User: The target is a DUF3892 domain-containing protein from Algoriphagus.

Target sequence: MTRLRILCCKKFQDSEQKIEITQVGGVNARGEKWAISTKDAVHGIQNGDYEFYIVHEFQELEVLVSEDPEKHLFARGLGYLHNLLEDLPDCP

Starting nanobody, numbered sequentially: EVQLVESGGGLVQAGGSLRLSCAASGRTSSIYISGWFRQAPGKERTFVARIDSISGSTYYADSVKGRFTISRDNAKNTVYLQMNSLKPEDTAIYYCAARSFSSRTKNFTYWGQGTQVTVSS

Backbone model:
């Protein structure tokens, strides 16, 4: 189980106001940039290969996979109702 | 589909060095684990080394630790195996292998055709 911090994401918003996170990325312990699609991140979590987290307001929040048929990544907590992944900057 | 092509095998004297390359082509974006296996004559294929392209972590079989180094160049979709201090018992066909996020299992699902390494005494 490898634990990785997500620092950025790629977002897509169609005309229907839905925000879809299509990619997540970060920097590993060797200082190397990484980026993978949301679908691949979901598979990595469900295979038990990876745990992902974000840091928001100095607290670690786990990134989870939604239970609906459209598997999405989310992080919730700290009293917020929205998916905190949406607050991450765009990947450079 | 992903295609893996090994190169760099050959004949080398004991104590020598050789560098293997594994070029990946096709739908490589979901490849996250790459590795090397080898098969000596009359023996089962055995693990040599693997690298995680996301975390950068490497893992080695005990028999090659300190002598072999796996590395990658993500821009070229290429994985390398630097083999130093070669011994006759390193003689084998070396196979490149990869695992993608889309695999149903945790097994390596993509394999190259292999490259022969022969170490003479």

Every structure and binding effect discussed here is computed rather than measured.

Where does a nanobody with Ser57Asp and Asn107Asp land relative to the starting design?

Reply: Above it in predicted binding, so it becomes the template. In CDR2, Ser57 only grazes the target's Arg30, while Asp57 grazes both Arg30 and Thr2. A negative charge near arginine plausibly helps, but the changes are not separated. Position 107, in CDR3, has no lasting contact either way.

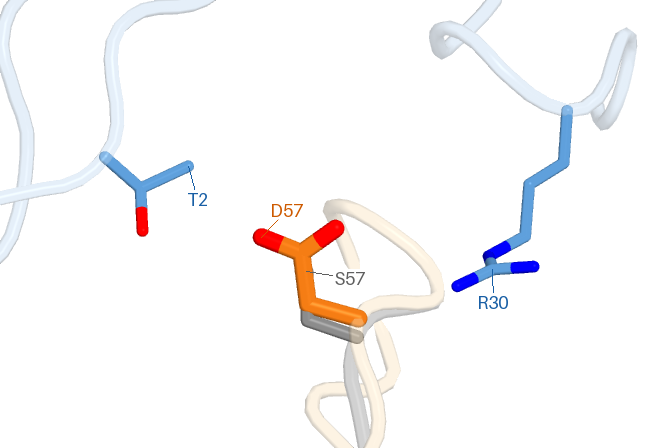
Ser57Asp beside the target's Thr2 and Arg30, with the old side chain gray, the new one orange and target residues blue. The close-ups each come from a single predicted structure, whose polar contacts are dashed; the text follows the consensus of the predictions, so the two can differ.

User: Do Ile33Leu and Ser103Thr bring a gain in affinity?

Reply: No, predicted affinity falls, and the template stays. Position 33, in CDR1, remains out of contact. In CDR3, Ser103 has no stable partner, and Thr103 just brushes Asn47 on the target's helix. The binder's Lys106 also loses its salt bridge to the target's Asp49, which may explain the drop.

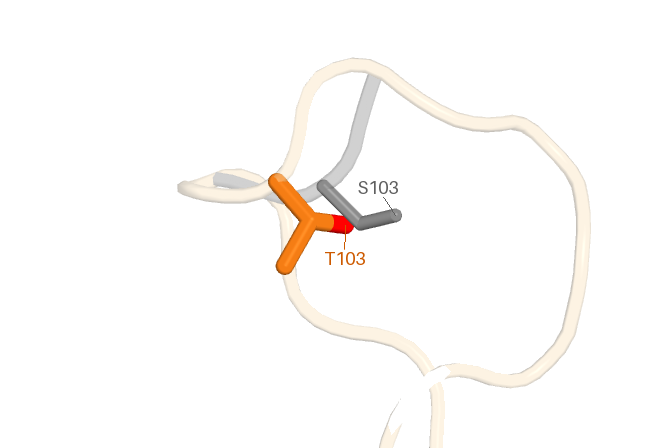
Ser103Thr, with no target residue near enough to draw.

User: Imagine the template with only Ile33Leu and Ile54Leu added. How does its affinity compare?

Reply: Predicted affinity is comparable, so neither is kept. Ile54, in CDR2, rests against the target's Leu4, Trp34, Ile36 and Tyr50, and its backbone hydrogen-bonds to Asn28. Leucine preserves all this and reaches Phe52, so either side chain seems to suit this hydrophobic patch. Leu33 again makes no contact.

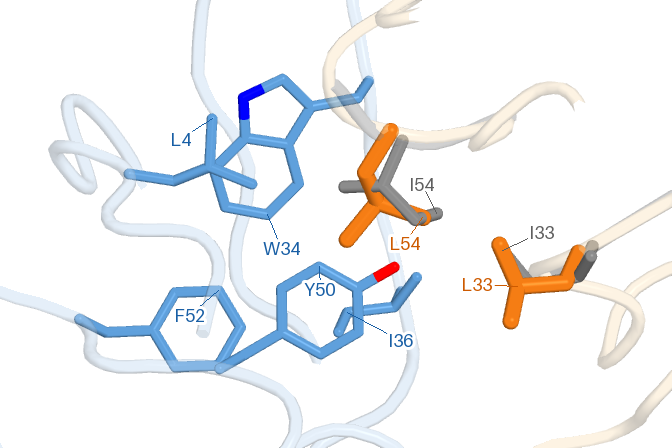
Ile54Leu and Ile33Leu, with the target's Leu4, Trp34, Ile36, Tyr50 and Phe52.

User: What is your verdict on Tyr32Leu with Ser34Thr: a help, a hindrance or neither?

Reply: A predicted hindrance, so both are dropped. Tyr32, in CDR1, lies against the target's Asp49 and Tyr50 and hydrogen-bonds to Asp49. Leucine keeps the packing but has no hydroxyl for that bond. Position 34 stays off the interface. The binder's Ser103 gains a backbone bond to the target's Asn47, but Ser30 loses its hydrogen bond to Asp40 and Phe101 leaves Gly44. These losses together may account for the decline.

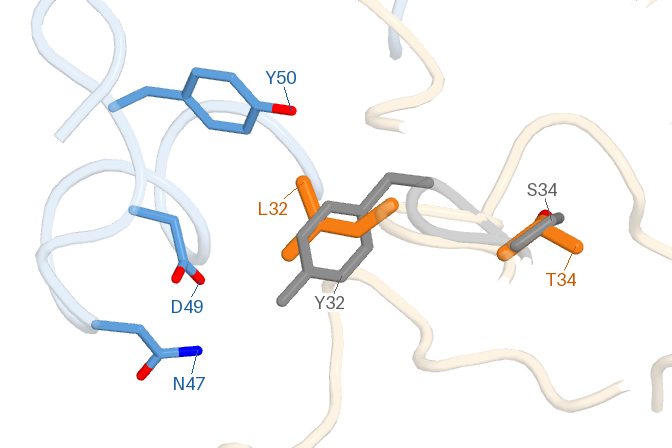
Tyr32Leu and Ser34Thr, with the target's Asn47, Asp49 and Tyr50.

User: Do Ser30Gln and Tyr32Ile reduce binding?

Reply: Yes, predicted binding weakens, and the template stands. Ser30, in CDR1, hydrogen-bonds to the target's Asp40, whereas the longer glutamine merely skims it. Ile32 keeps tyrosine's packing but loses the bond to the target's Asp49. The backbone bond from the binder's Ser103 to Asn47 reappears, apparently without compensating.

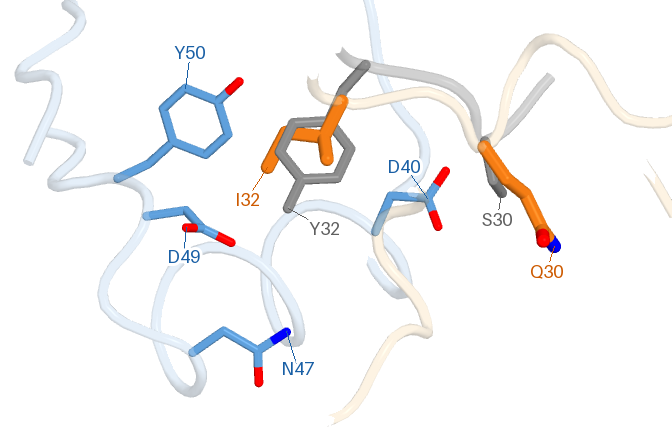
Ser30Gln and Tyr32Ile, with the target's Asp40, Asn47, Asp49 and Tyr50.

User: Where does a variant with Ile54Trp and Asp57Gln land?

Reply: Far below the template in predicted binding. The variant cannot be placed reliably on the target, so its contacts are unknown. Tryptophan may be too bulky for the patch that isoleucine occupies, and glutamine removes the negative charge near the target's Arg30. Either could matter.

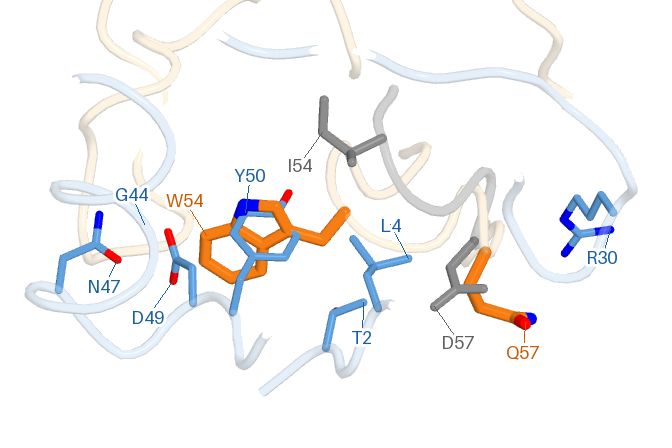
Ile54Trp and Asp57Gln laid onto the template's pose, with the target's Thr2, Leu4, Arg30, Gly44, Asn47, Asp49 and Tyr50.

User: Is Ser34Thr with Ile54Leu a gain for affinity?

Reply: Yes, predicted affinity improves, and both enter the template. Leu54 again adds the target's Phe52 to isoleucine's contacts, while the binder's Gly56 loses a backbone bond to Arg30. Thr34, like serine, has no lasting contact. Since Leu54 brings no gain alongside Leu33, its extra reach is not a full explanation.

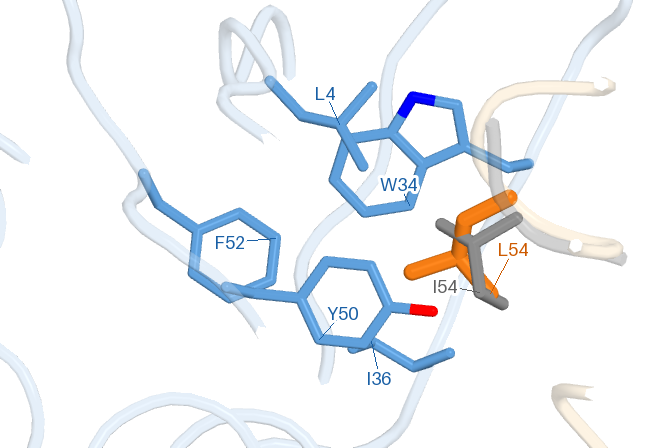
Ile54Leu, with the target's Leu4, Trp34, Ile36, Tyr50 and Phe52.

User: Suppose this template takes Arg99Asn and Ser103Leu. How does affinity compare?

Reply: It is predicted to be much lower, so neither stays. Ser103 in this template has a backbone hydrogen bond with the target's His43, while Leu103 only brushes Asn47. Position 99, in CDR3, has no stable contact before or after. Losing its positive charge near the target's Asp49 might hurt, but the contacts do not explain so large a fall.

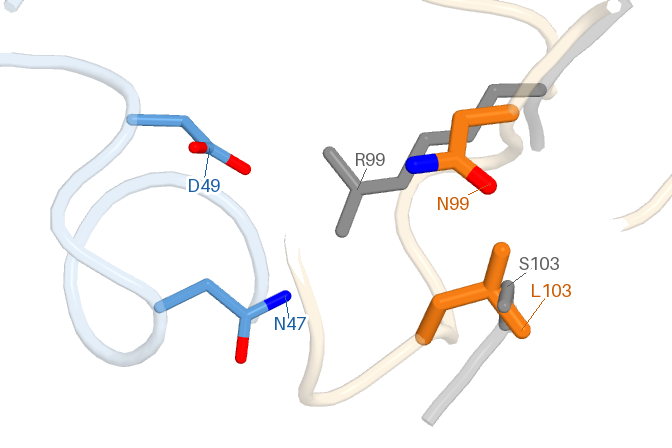
Ser103Leu and Arg99Asn, with the target's Asn47 and Asp49.

User: Are Tyr32Leu, Ser103Thr and Thr105Ser a help, a hindrance or neither?

Reply: A hindrance in the prediction, leaving the template unchanged. Leu32 trades tyrosine's hydrogen bond to the target's Asp49 for packing against it. The backbone bond at 103 moves from the target's His43 to Asn47, and position 105 stays out of contact. The likelier cost lies elsewhere: the binder's Ser30 loses its bond to Asp40, and Arg30 on the target loses both a backbone bond with Ser55 and a salt bridge with Asp57.

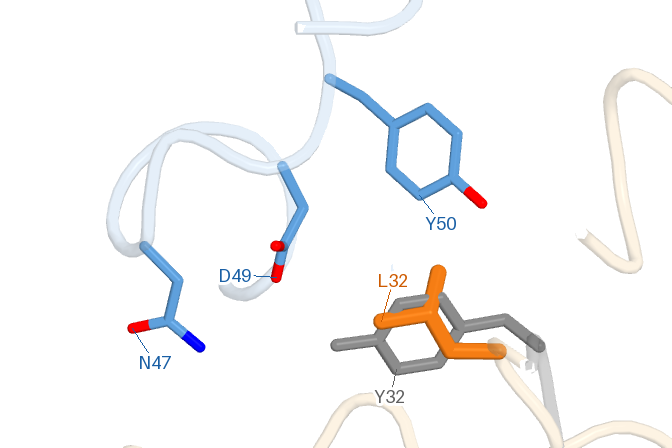
Tyr32Leu, with the target's Asn47, Asp49 and Tyr50.

User: Do Tyr32Leu, Ser100Leu and Ser103Thr reduce binding?

Reply: No, they increase predicted binding, and all three join the template. Leu32 makes the same trade, Thr103 gives up the bond to the target's His43 and grazes Asn47, and position 100 has no lasting contact as either residue. CDR3 rearranges along the target's helix: Phe101 leaves Gly44 and switches its backbone bond from His43 to Asn47, while Ser102 settles against His43.

The previous round shares two of these changes, so the difference lies in adding Leu100, keeping Thr105, or both. The effect is presumably indirect, through loop shape.

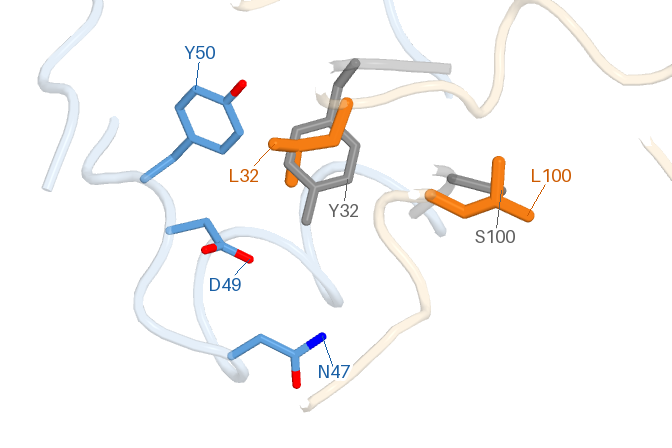
Tyr32Leu and Ser100Leu, with the target's Asn47, Asp49 and Tyr50.

User: Where do Leu54Ile and Asp57Ser put the design?

Reply: Far below the template in modelled binding, so both are discarded. Ile54 retains all of leucine's contacts, including the target's Phe52. Asp57 forms a salt bridge with the target's Arg30, whereas neutral serine holds on to nothing. That lost charge pair is the likelier cause.

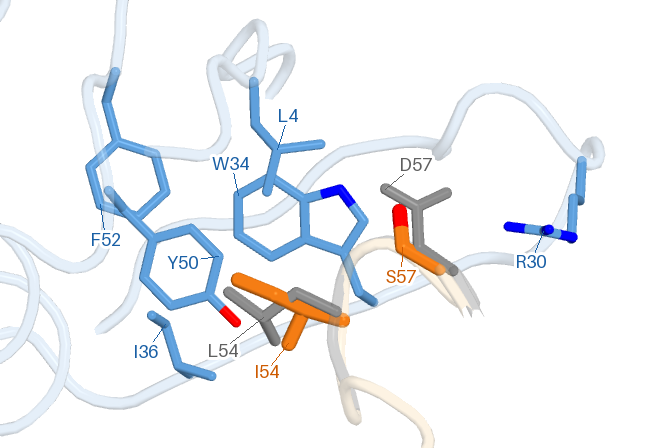
Leu54Ile and Asp57Ser, with the target's Leu4, Arg30, Trp34, Ile36, Tyr50 and Phe52.

User: Do Phe101Ser and Arg104Gln raise affinity?

Reply: No, predicted affinity drops sharply, and the template stays. Phe101, in CDR3, lies against the target's Ile36, Asp40 and Tyr50, with a backbone bond to Asn47. Serine touches only Asp40, adding a hydrogen bond there, and the binder's Ser102 comes off His43. Position 104 grazes the target's Asn47 either way. Probably one small polar group cannot replace the surface the ring covers.

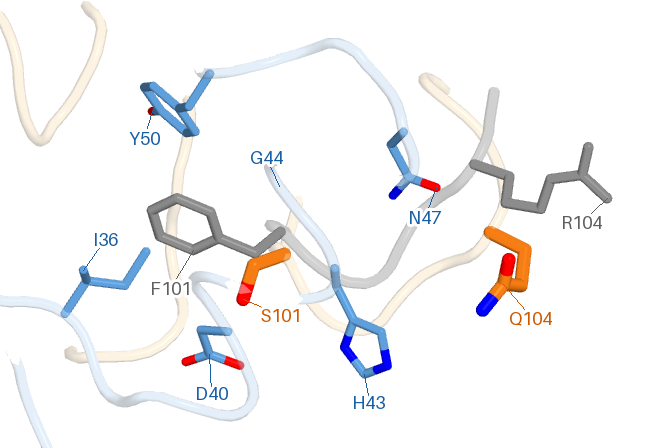
Phe101Ser and Arg104Gln, with the target's Ile36, Asp40, His43, Gly44, Asn47 and Tyr50.

User: Imagine the template with Leu54Val and Lys106Tyr. How does it compare?

Reply: Its expected affinity is much lower, so neither is adopted. The shorter valine no longer reaches the target's Ile36 or Phe52. Lys106, in CDR3, forms a salt bridge with the target's Asp49, while uncharged tyrosine finds no partner. The binder's Ser30 also loses its bond to Asp40. Any of these losses could contribute.

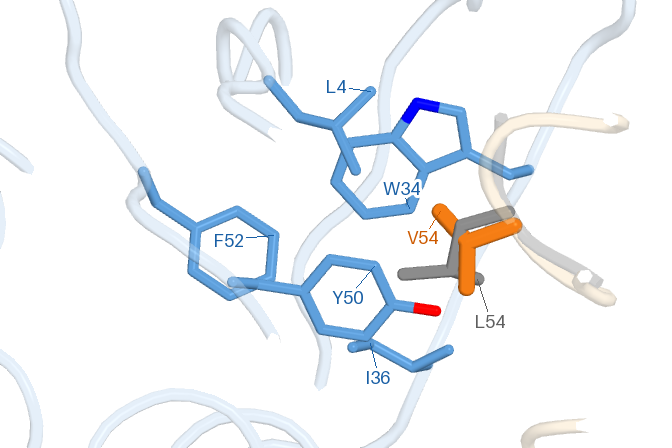
Leu54Val, with the target's Leu4, Trp34, Ile36, Tyr50 and Phe52.

User: What is the verdict on Leu32Trp with Lys106Arg?

Reply: A large predicted hindrance, so the template holds. Locally, little seems amiss: Trp32 keeps leucine's packing and adds a hydrogen bond to the target's Tyr50, and Arg106 keeps the bridge to Asp49. However, the binder's Ser55 and Asp57 lose their bonds to Arg30, and Ser102 leaves His43. The larger side chains may shift the binder at the expense of these contacts.

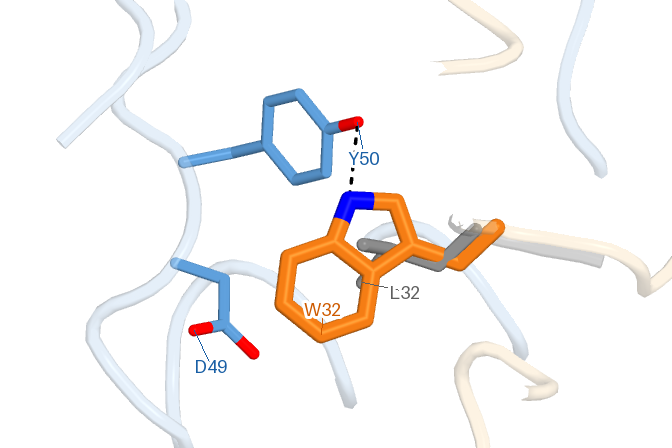
Leu32Trp, with the target's Asp49 and Tyr50.

User: Do Leu32Ile and Leu54Pro reduce binding?

Reply: No, predicted binding holds about level, and the template is unchanged. Ile32 packs as leucine does. Pro54, like valine, loses the target's Ile36 and Phe52, so that loss need not be costly. CDR2 regroups around the target's Tyr50: Asp52 lets go, while Ser53 and Ser55 form hydrogen bonds to it, perhaps compensating.

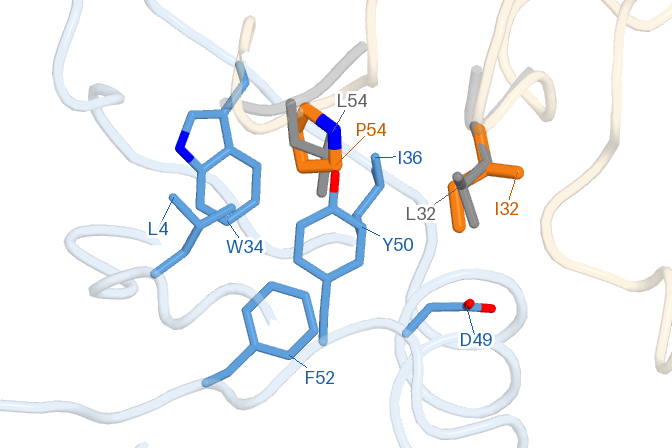
Leu54Pro and Leu32Ile, with the target's Leu4, Trp34, Ile36, Asp49, Tyr50 and Phe52.

User: Where does the variant with Leu32Ala and Leu54Ile land?

Reply: Above the template in predicted binding, so both are kept. Ile54 matches leucine's contacts. Ala32 gives up packing against the target's Asp49 and only grazes Tyr50, so the contacts do not explain the gain. A small side chain may leave neighbouring loops room to settle, though neither change is isolated.

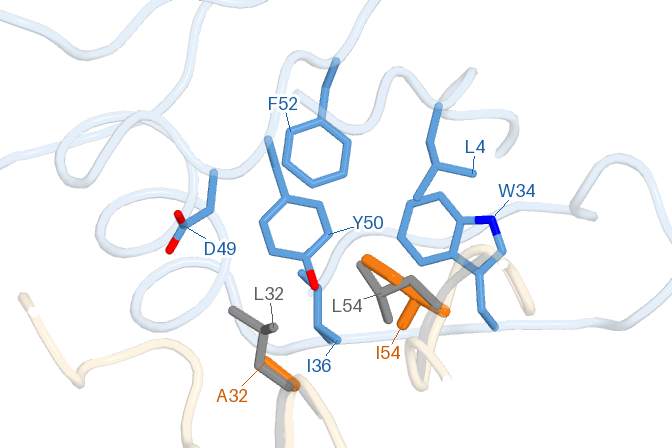
Leu54Ile and Leu32Ala, with the target's Leu4, Trp34, Ile36, Asp49, Tyr50 and Phe52.

User: Which design is best overall?

Reply: That one, with a confidently modelled interface and far better predicted binding than the start. It carries Tyr32Ala, Ser34Thr, Ser57Asp, Ser100Leu, Ser103Thr and Asn107Asp, with isoleucine restored at 54.

Final sequence: EVQLVESGGGLVQAGGSLRLSCAASGRTSSIAITGWFRQAPGKERTFVARIDSISGDTYYADSVKGRFTISRDNAKNTVYLQMNSLKPEDTAIYYCAARLFSTRTKDFTYWGQGTQVTVSS

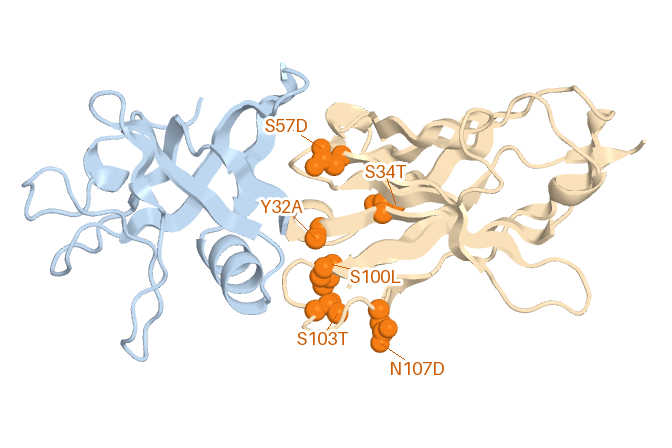
The whole final complex, with the target pale blue, the binder pale orange and side chains that differ from the start as orange spheres.

User: What does this target want from a binder?

Reply: The predictions favor two hydrophobic anchors: isoleucine or leucine at 54, against the target's strands around Leu4, Trp34 and Phe52, and phenylalanine at 101, against Ile36, Asp40 and Tyr50.

Around them, they favor polar partners. The binder's Ser30 hydrogen-bonds to the target's Asp40, Asp52 to Tyr50, and the backbone at 54 and 55 to Asn28. CDR3 follows the target's helix, with Ser102 against His43 and backbone bonds from 101 and 103 to Asn47. Positive charges at 99 and 106 pair with the target's Asp49, and framework Arg72 pairs with Glu32. Aspartate is favored at 57, although its bridge to the target's Arg30 is not a steady feature of the final model. Position 32 can be small.

The predictions argue against tryptophan at 32 or 54, serine at 101, and removing the charges at 57, 99 or 106, though each of these comes paired with another change.